Interviewer: What is the target?

Designer: It is 50S ribosomal protein L6, a component of the large ribosomal subunit, from an unclassified member of the Pelagibacteraceae. Our structures are computed rather than measured, so every effect on binding is a prediction.

Interviewer: The target sequence is: MSRLARNPINIPEDIKISLNNNTINFEGKLGKSMTTLPDGILIDMKDNLLHFTGENKALLGTVYANVKNEIIGNTKGFEKRLELIGTGYKANVSGKILVLSLGYSHDINFKIPEGITIKVEKNIVSVTGTSKQLVGQVAAEIKSFRKPEPYKGKGVRYEGEKVYRKEGKKK

The starting design, a 66-residue minibinder, is: DEEFKREFDELMKAYDKVSEQLVKAREELNKNPDSEEAEARLQELLQKWLIYEELYDRMEEEAAKQ

Computed backbone of the complex, before any changes:
């Protein structure tokens, strides 16, 4: 009977991983993190490999993905890029605050959380950090402040959306 | 279609309202950064906004088929 994917994860040389009962600690060149295993999932570290076992396929897959993300985050990091589209829409980083001009009566001040770096070039806002979840949450909040406008395309969007398809949809 | 356009406009109004609420929720959290209630409110609004974003995407795709 085949279970879910049991291929072990190879531990890169630029990260240190420790297991303490139901916790996993990650210490990489970009940062440190910790996660807690849910009941029913076992992780074993042997010969620089992480082995995963469990009876719940969905939970095992989630844990496997989360551990991979912690390794990536603490070695390479995660990035989300946002594009501000529209006359007068702009962003600027002032100290630890991202200041957004998105057509409201006043600018929006977004305090940049610990573990997140935000850079602005022209109309592109880059959100980087070691936590995939935190990077995703920060990017989603910034995007939420100004929804995509359906006829002219003004708004905050993820970079990499197909621009010429959006122009056809604006008819 | 005039009925589709009306429905789209109503979605946009609801979407705008949630975005405005999100801006205010962020401002409240800025004033009270340790407030669990302000954080929970912000997260609740983000989930609502994501639902509207999905609806918007579906209606935009339908409009493109016209």
């Amino acid at each position: 009977m085949s279970r879910l994917a049991r291929n072990p994860i190879n531990i890169p040389e630029d990260i240190k991983i420790s297991l303490n009962n139901n916790t996993i600690n990650f210490e990489g060149k970009l940062g440190k993190s910790m996660t807690t295993l849910p009941d029913g999932i076992l992780i074993d570290m042997k010969d620089n490999l992480l082995h995963f076992t469990g009876e719940n396929k969905a939970l095992l897959g989630t844990v496997y993905a989360n551990v991979k993300n912690e390794i990536i985050g603490n070695t390479k990091g995660f990035e989300k890029r946002l594009e501000l589209i529209g006359t007068g829409y702009k962003a600027n980083v002032s100290g630890k605050i991202l200041v957004l001009s998105l057509g409201y009566s006043h600018d929006i001040n977004f305090k940049i959380p610990e573990g997140i770096t935000i850079k602005v070039e022209k109309n592109i806002v880059s959100v980087t950090g070691t936590s995939k979840q935190l990077v995703g949450q920060v990017a989603a909040e910034i995007k939420s402040f100004r929804k995509p406008e359906p006829y002219k395309g003004k708004g905050v969007r993820y970079e990499g959306e197909k621009v010429y398809r959006k122009e056809g949809k604006k008819k | 279609d005039e009925e589709f356009k009306r429905e789209f406009d109503e979605l946009m109004k609801a979407y705008d309202k949630v975005s405005e609420q999100l801006v205010k929720a962020r401002e409240e959290l800025n004033k009270n950064p340790d407030s669990e209630e302000a954080e929970a409110r912000l997260q609740e609004l983000l989930q609502k906004w994501l639902i509207y974003e999905e609806l918007y995407d579906r209606m935009e795709e339908e409009a493109a088929k016209q």

Where does it sit?

Designer: Its two helices lie across a target helix spanning Gln137 to Phe145, the strand around Phe110, and loops carrying Lys147, Pro150 and Tyr164.

Interviewer: In the binder's first helix, Ser19 hydrogen-bonds to the backbone of target Ser144, and Val23 rests against Tyr104, Ile108 and Phe145. What's the likely effect of S19L/V23W?

Designer: Likely a loss in binding, with no reliable placement on the target. Leucine cannot make serine's hydrogen bond, and tryptophan may be too large for valine's niche, but either mutation could be responsible.

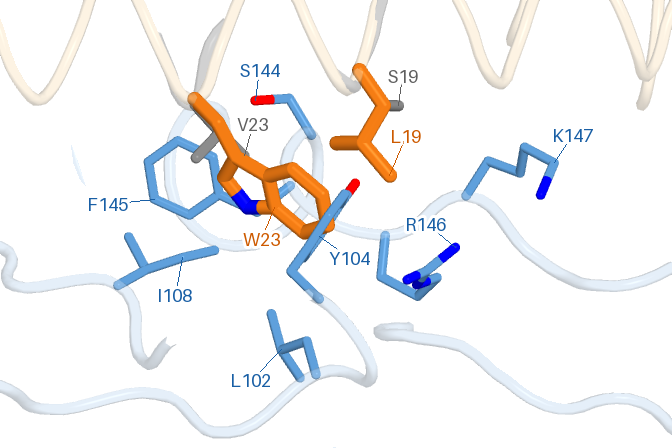
S19L/V23W is overlaid on the earlier pose near Tyr104, Ile108, Ser144 and Phe145, with old side chains gray, new ones orange and target residues blue. Dashes in these pictures mark polar contacts in a single prediction; some don't hold up in repeat predictions, and the text doesn't count them.

Interviewer: Leu42, in the binder's second helix, leans on target Glu141. Will L42Y let the binder engage more strongly?

Designer: No, less strongly, the models suggest. The complex has no dependable pose, so there are no contacts to explain why. We keep the starting design.

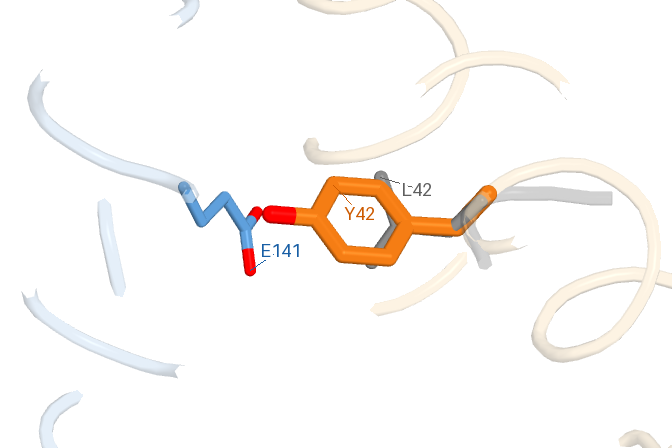
L42Y is overlaid on the earlier pose beside target Glu141.

Interviewer: Binder Tyr15, in the first helix, lies against target Lys147. Does Y15M lose or gain affinity?

Designer: It gains predicted affinity and becomes the best design so far. Met15 still touches Lys147, and binder Glu60 picks up a hydrogen bond to the backbone of target Tyr164. Flexible methionine may fit better along the lysine's hydrocarbon stem, letting the binder settle.

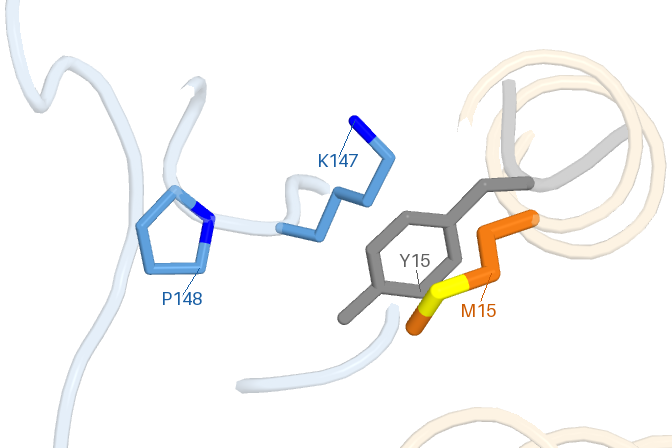
Y15M is shown with target Lys147 and Pro148.

Interviewer: Binder Met12 contacts target Lys147 and Pro150, while Glu60 has that backbone bond and touches Val163 and Tyr164. Predict how M12L/E60Q affects complex formation.

Designer: It is predicted to leave it essentially unaffected, so neither mutation is kept. Leu12 covers the same residues, and Gln60 retains glutamate's contacts while adding a hydrogen bond to the backbone of target Lys162. An extra bond need not bring a net gain.

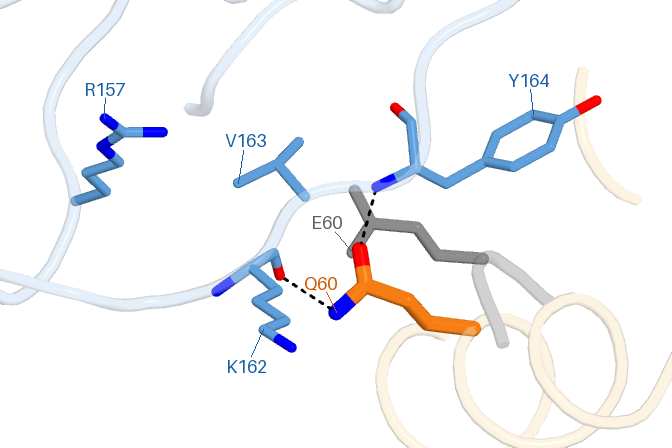
E60Q is shown with target Lys162, Val163 and Tyr164.

Interviewer: Binder Asp16 began in a salt bridge with target Lys147 but now only grazes it. Which way does affinity move with D16Y?

Designer: Downward, in the prediction. Tyr16 finds no lasting partner, and although binder Ser19 gains a bond to the backbone of target Phe145, Leu22 loses contact with that residue. Even a loosely placed negative charge may be useful near Lys147. Asp16 stays.

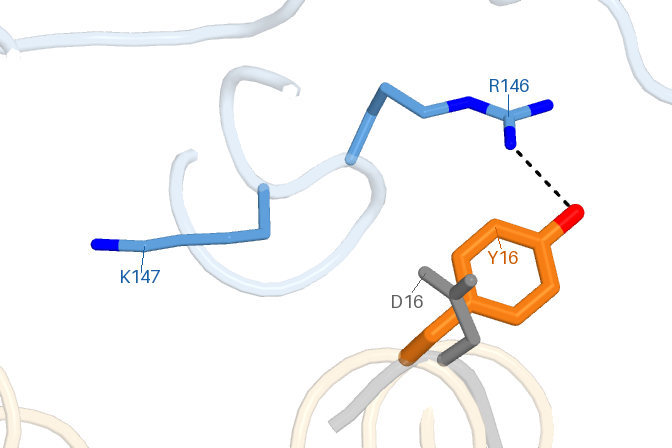
D16Y is shown with target Arg146 and Lys147.

Interviewer: In the binder's second helix, Tyr56 has no consistent target contact, and Glu60 still sits against Val163 and Tyr164. Does Y56W/E60N bind less or more avidly than the best design so far?

Designer: More avidly, as modelled, and both mutations carry forward. Trp56 reaches target Pro148 and Val163, while the shorter Asn60 preserves the backbone bond to Tyr164. The larger ring plausibly covers nonpolar surface that tyrosine misses, though this trial cannot divide the credit.

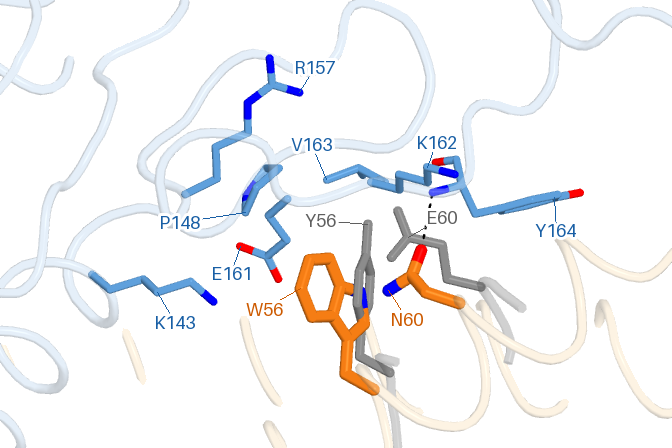
Y56W/E60N is shown with target Pro148, Val163 and Tyr164.

Interviewer: Binder Phe8, in the first helix, rests on target Tyr164, and Leu50, in the second, brushes Ala140. What's the likely effect of F8Y/L50Y?

Designer: Likely no real change in binding, so we keep neither. Tyr50 makes firmer contact with Ala140, but Tyr8 only skims Pro150, Tyr164 and Lys166. A gain at one position may offset a loss at the other.

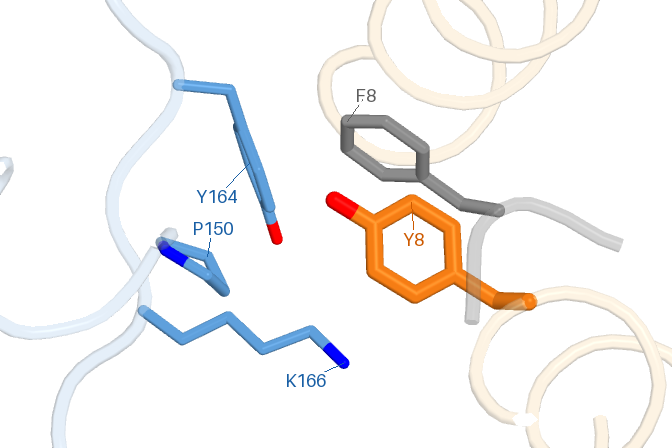
F8Y is shown with target Pro150, Tyr164 and Lys166.

Interviewer: Near the binder's N-terminus, Lys5 just reaches target Tyr164, and in the second helix Leu46 lies on Ala140 and Glu141. Will K5E/L46F make it engage more strongly?

Designer: Yes, more strongly, by prediction, and this becomes the best design so far. Phe46 covers the same residues, and Glu5 remains marginal. Elsewhere, binder Phe4 meets Tyr164 and Phe8 meets Pro150, while Met12 leaves Pro150 and Leu42 loosens from Glu141. The broad ring may seat better on the target helix, and glutamate may suit the lysine-rich surroundings, but neither is tested alone.

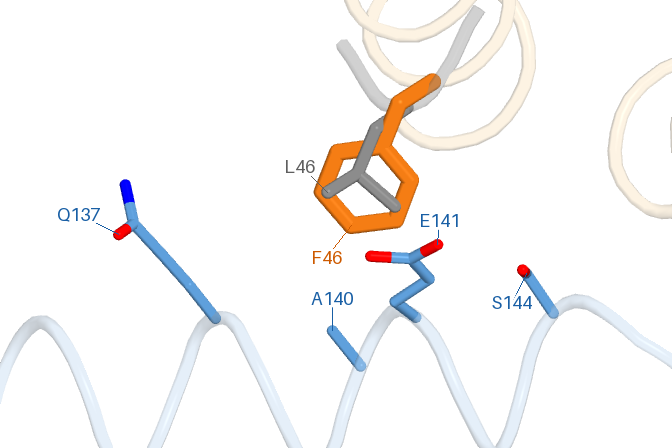
L46F is shown with target Ala140, Glu141 and Ser144.

Interviewer: Binder Phe46 now sits on Ala140 and Glu141, and Glu53, along the same helix, forms a salt bridge with target Lys143. Does F46Y/E53P lose or gain affinity?

Designer: It loses a great deal of predicted affinity and has no trustworthy pose. Proline removes the charge and tends to break a helix, making it the natural suspect, although the added hydroxyl at 46 could also contribute.

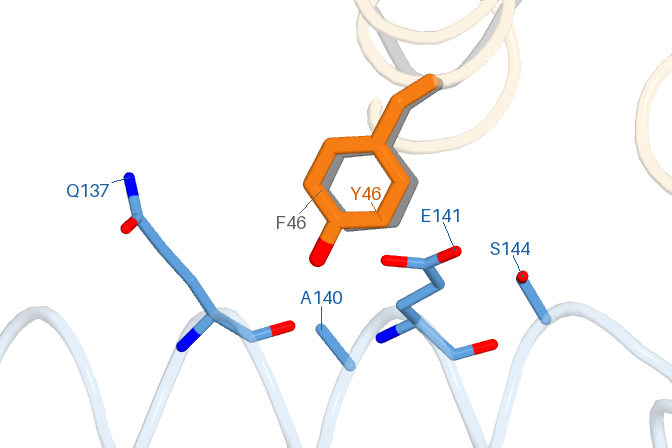
F46Y is overlaid on the earlier pose near target Ala140, Glu141 and Ser144.

Interviewer: Binder Met12 now touches target Lys147 and Glu149. Further along the first helix, Arg26 lies across Phe110 and Phe145 and pairs with Glu141. Predict how M12R/R26W affects complex formation.

Designer: It is predicted to be disfavoured. Trp26 keeps the aromatic contacts but forfeits the salt bridge, and Arg12 shifts to Pro150. Binder Phe4 and Asn60 also stop nestling against Tyr164. Both the lost charge pair and a new positive charge near Lys147 could hurt.

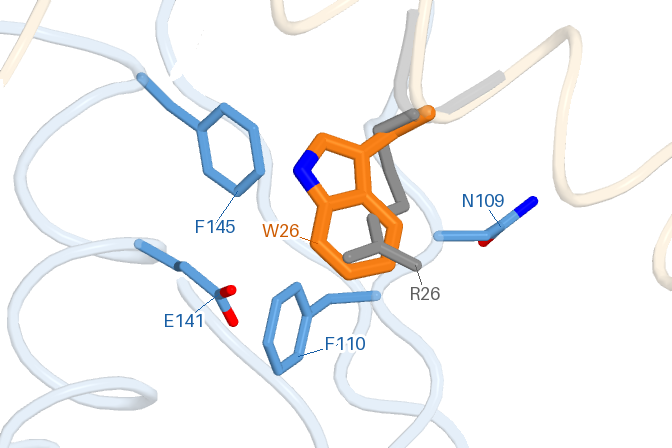
R26W is shown with target Phe110, Glu141 and Phe145.

Interviewer: Binder Arg26 is back in place, then, and Asn60 touches target Val163 and Tyr164, bonding to the latter's backbone. Which way does affinity move with R26S/N60I?

Designer: Sharply downward, according to the models. Ser26 retains only Phe145, and Ile60 touches Tyr164 without the hydrogen bond. Binder Trp56 and Phe4 lose their hold too, and new contacts from Phe8 to Lys166 and Met12 to Pro150 do not compensate. Removing polar anchors at both ends probably unsettles the interface.

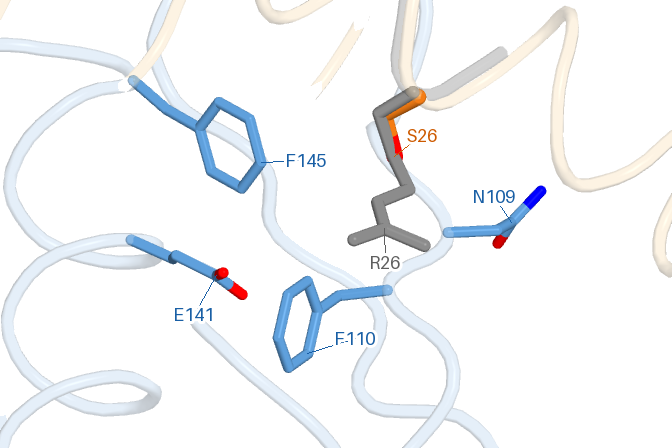
R26S is shown with target Phe110, Glu141 and Phe145.

Interviewer: Binder Phe4 rests against target Tyr164. Does F4Y bind less or more avidly?

Designer: The expectation is less avidly. Tyr4 makes no stable contact, and binder Trp56 slips off Pro148, even though Phe8 reaches Lys166, Met12 reaches Pro150 and Asp57 pairs with Lys147. The hydroxyl may make this ring less comfortable against Tyr164, so Phe4 stays.

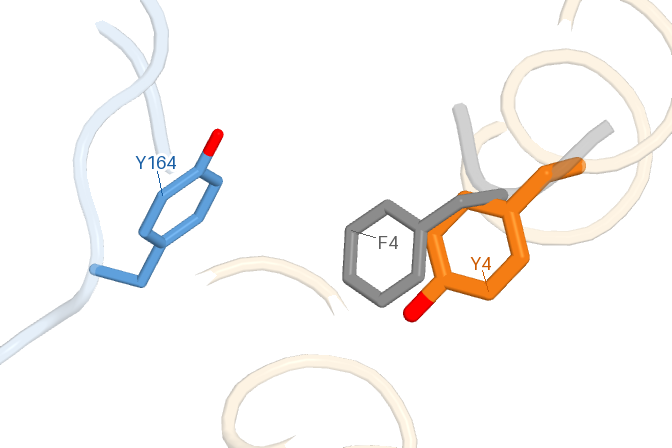
F4Y is shown with target Tyr164.

Interviewer: Take binder Arg26 alone, with its contacts to target Phe110, Phe145 and Glu141. What's the likely effect of R26E?

Designer: Likely a large loss in binding, with no credible pose. Glutamate would put a negative charge beside Glu141. This single mutation shows the position matters, and together with the tryptophan and serine trials it suggests a need for both length and positive charge.

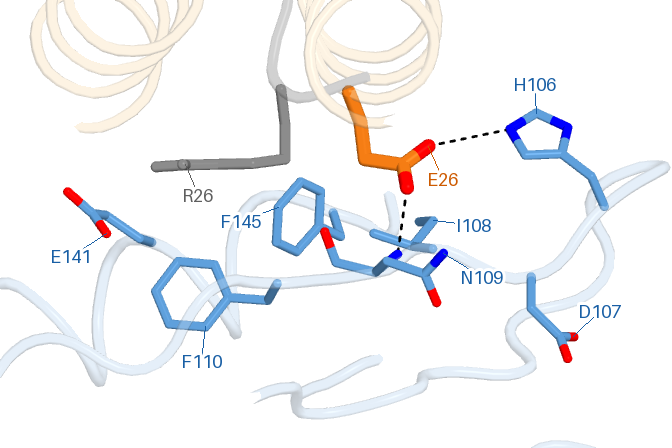
R26E is shown with target Phe110, Glu141 and Phe145.

Interviewer: In the best design so far, binder Leu42 has only a glancing contact with target Glu141. Will L42Y, in this background, make it engage more strongly?

Designer: Yes, more strongly, the models say, and we keep it. Tyr42 lies against Glu141 and hydrogen-bonds to it. Binder Phe46 extends to Ser144, though Asn60 eases away from Tyr164. The same mutation was unfavourable in the starting design, so its value depends on context. Perhaps Phe46, one helical turn away, helps position the tyrosine, but other residues have changed too.

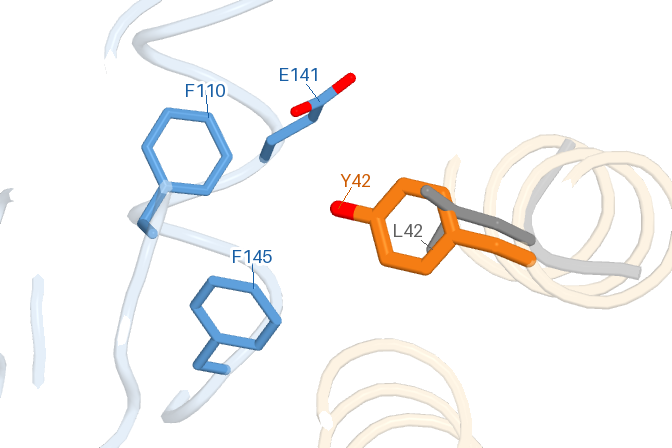
L42Y is shown with target Phe110, Glu141 and Phe145.

Interviewer: Binder Glu2, at the start of the first helix, makes no regular contact with the target. Does E2P lose or gain affinity?

Designer: Neither gain nor loss is predicted, and Glu2 stays. Pro2 is likewise clear of the target, and proline is generally tolerated in a helix's first turn.

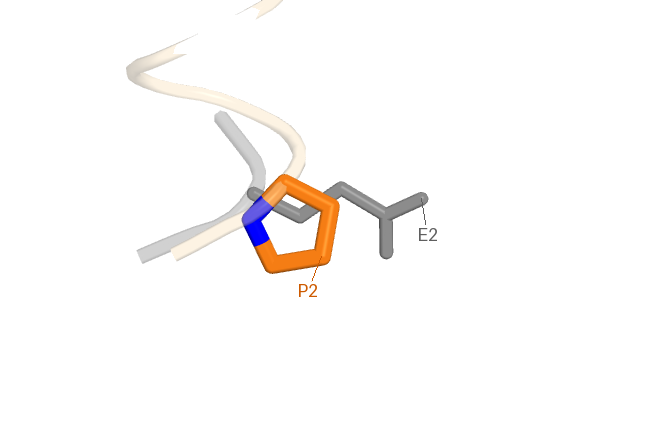
E2P is shown with no target residue close enough to be drawn.

Interviewer: In the binder's second helix, Glu53 pairs with target Lys143, and Asp57 sits near the similarly charged Glu161. Predict how E53D/D57K affects complex formation.

Designer: It is predicted to be about unchanged, so neither mutation is adopted. Asp53 maintains the salt bridge, Lys57 finds no regular partner, and binder Asn60 settles back against Tyr164. The like-charge pairing may cost little, perhaps because water screens it.

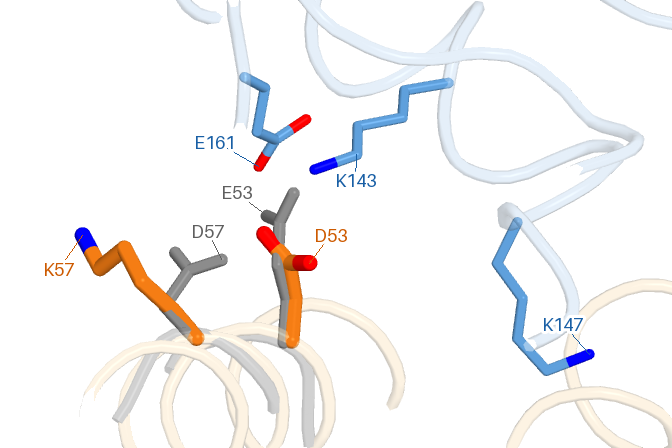
E53D/D57K is shown with target Lys143, Lys147 and Glu161.

Interviewer: Which design is best overall?

Designer: The one carrying K5E/Y15M/L42Y/L46F/Y56W/E60N. Its predicted binding is far better than the starting design's, and its interface is modelled with confidence. Its sequence is: DEEFEREFDELMKAMDKVSEQLVKAREELNKNPDSEEAEARYQELFQKWLIYEELWDRMNEEAAKQ

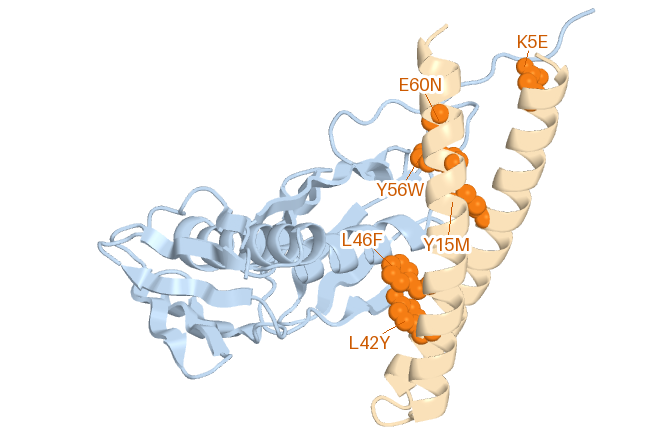
The final complex is shown with the target pale blue, the binder pale orange and side chains that differ from the start as orange spheres.

Interviewer: What does this target want from a binder?

Designer: The predictions favour arginine at binder position 26, spanning target Phe110 and Phe145 while pairing with Glu141. Nearby, they favour small residues, Ser19 for the backbone bond and Val23 for the nonpolar niche, though those were only changed together. Along the target helix, the best design uses Tyr42, Phe46, the untested Trp49 and an acid at 53 facing Lys143.

For the target's loops, they favour methionine at 15 beside Lys147, tryptophan at 56 over Pro148 and Val163, phenylalanines at 4 and 8 against Tyr164, and a hydrogen-bonding side chain at 60 for its backbone. They argue against losing the positive charge at 26, against tyrosine at 4 or 16, and probably against proline in mid-helix. Tyrosine at 42 is favoured only in the improved design, so a rejected mutation can deserve another trial once its surroundings change.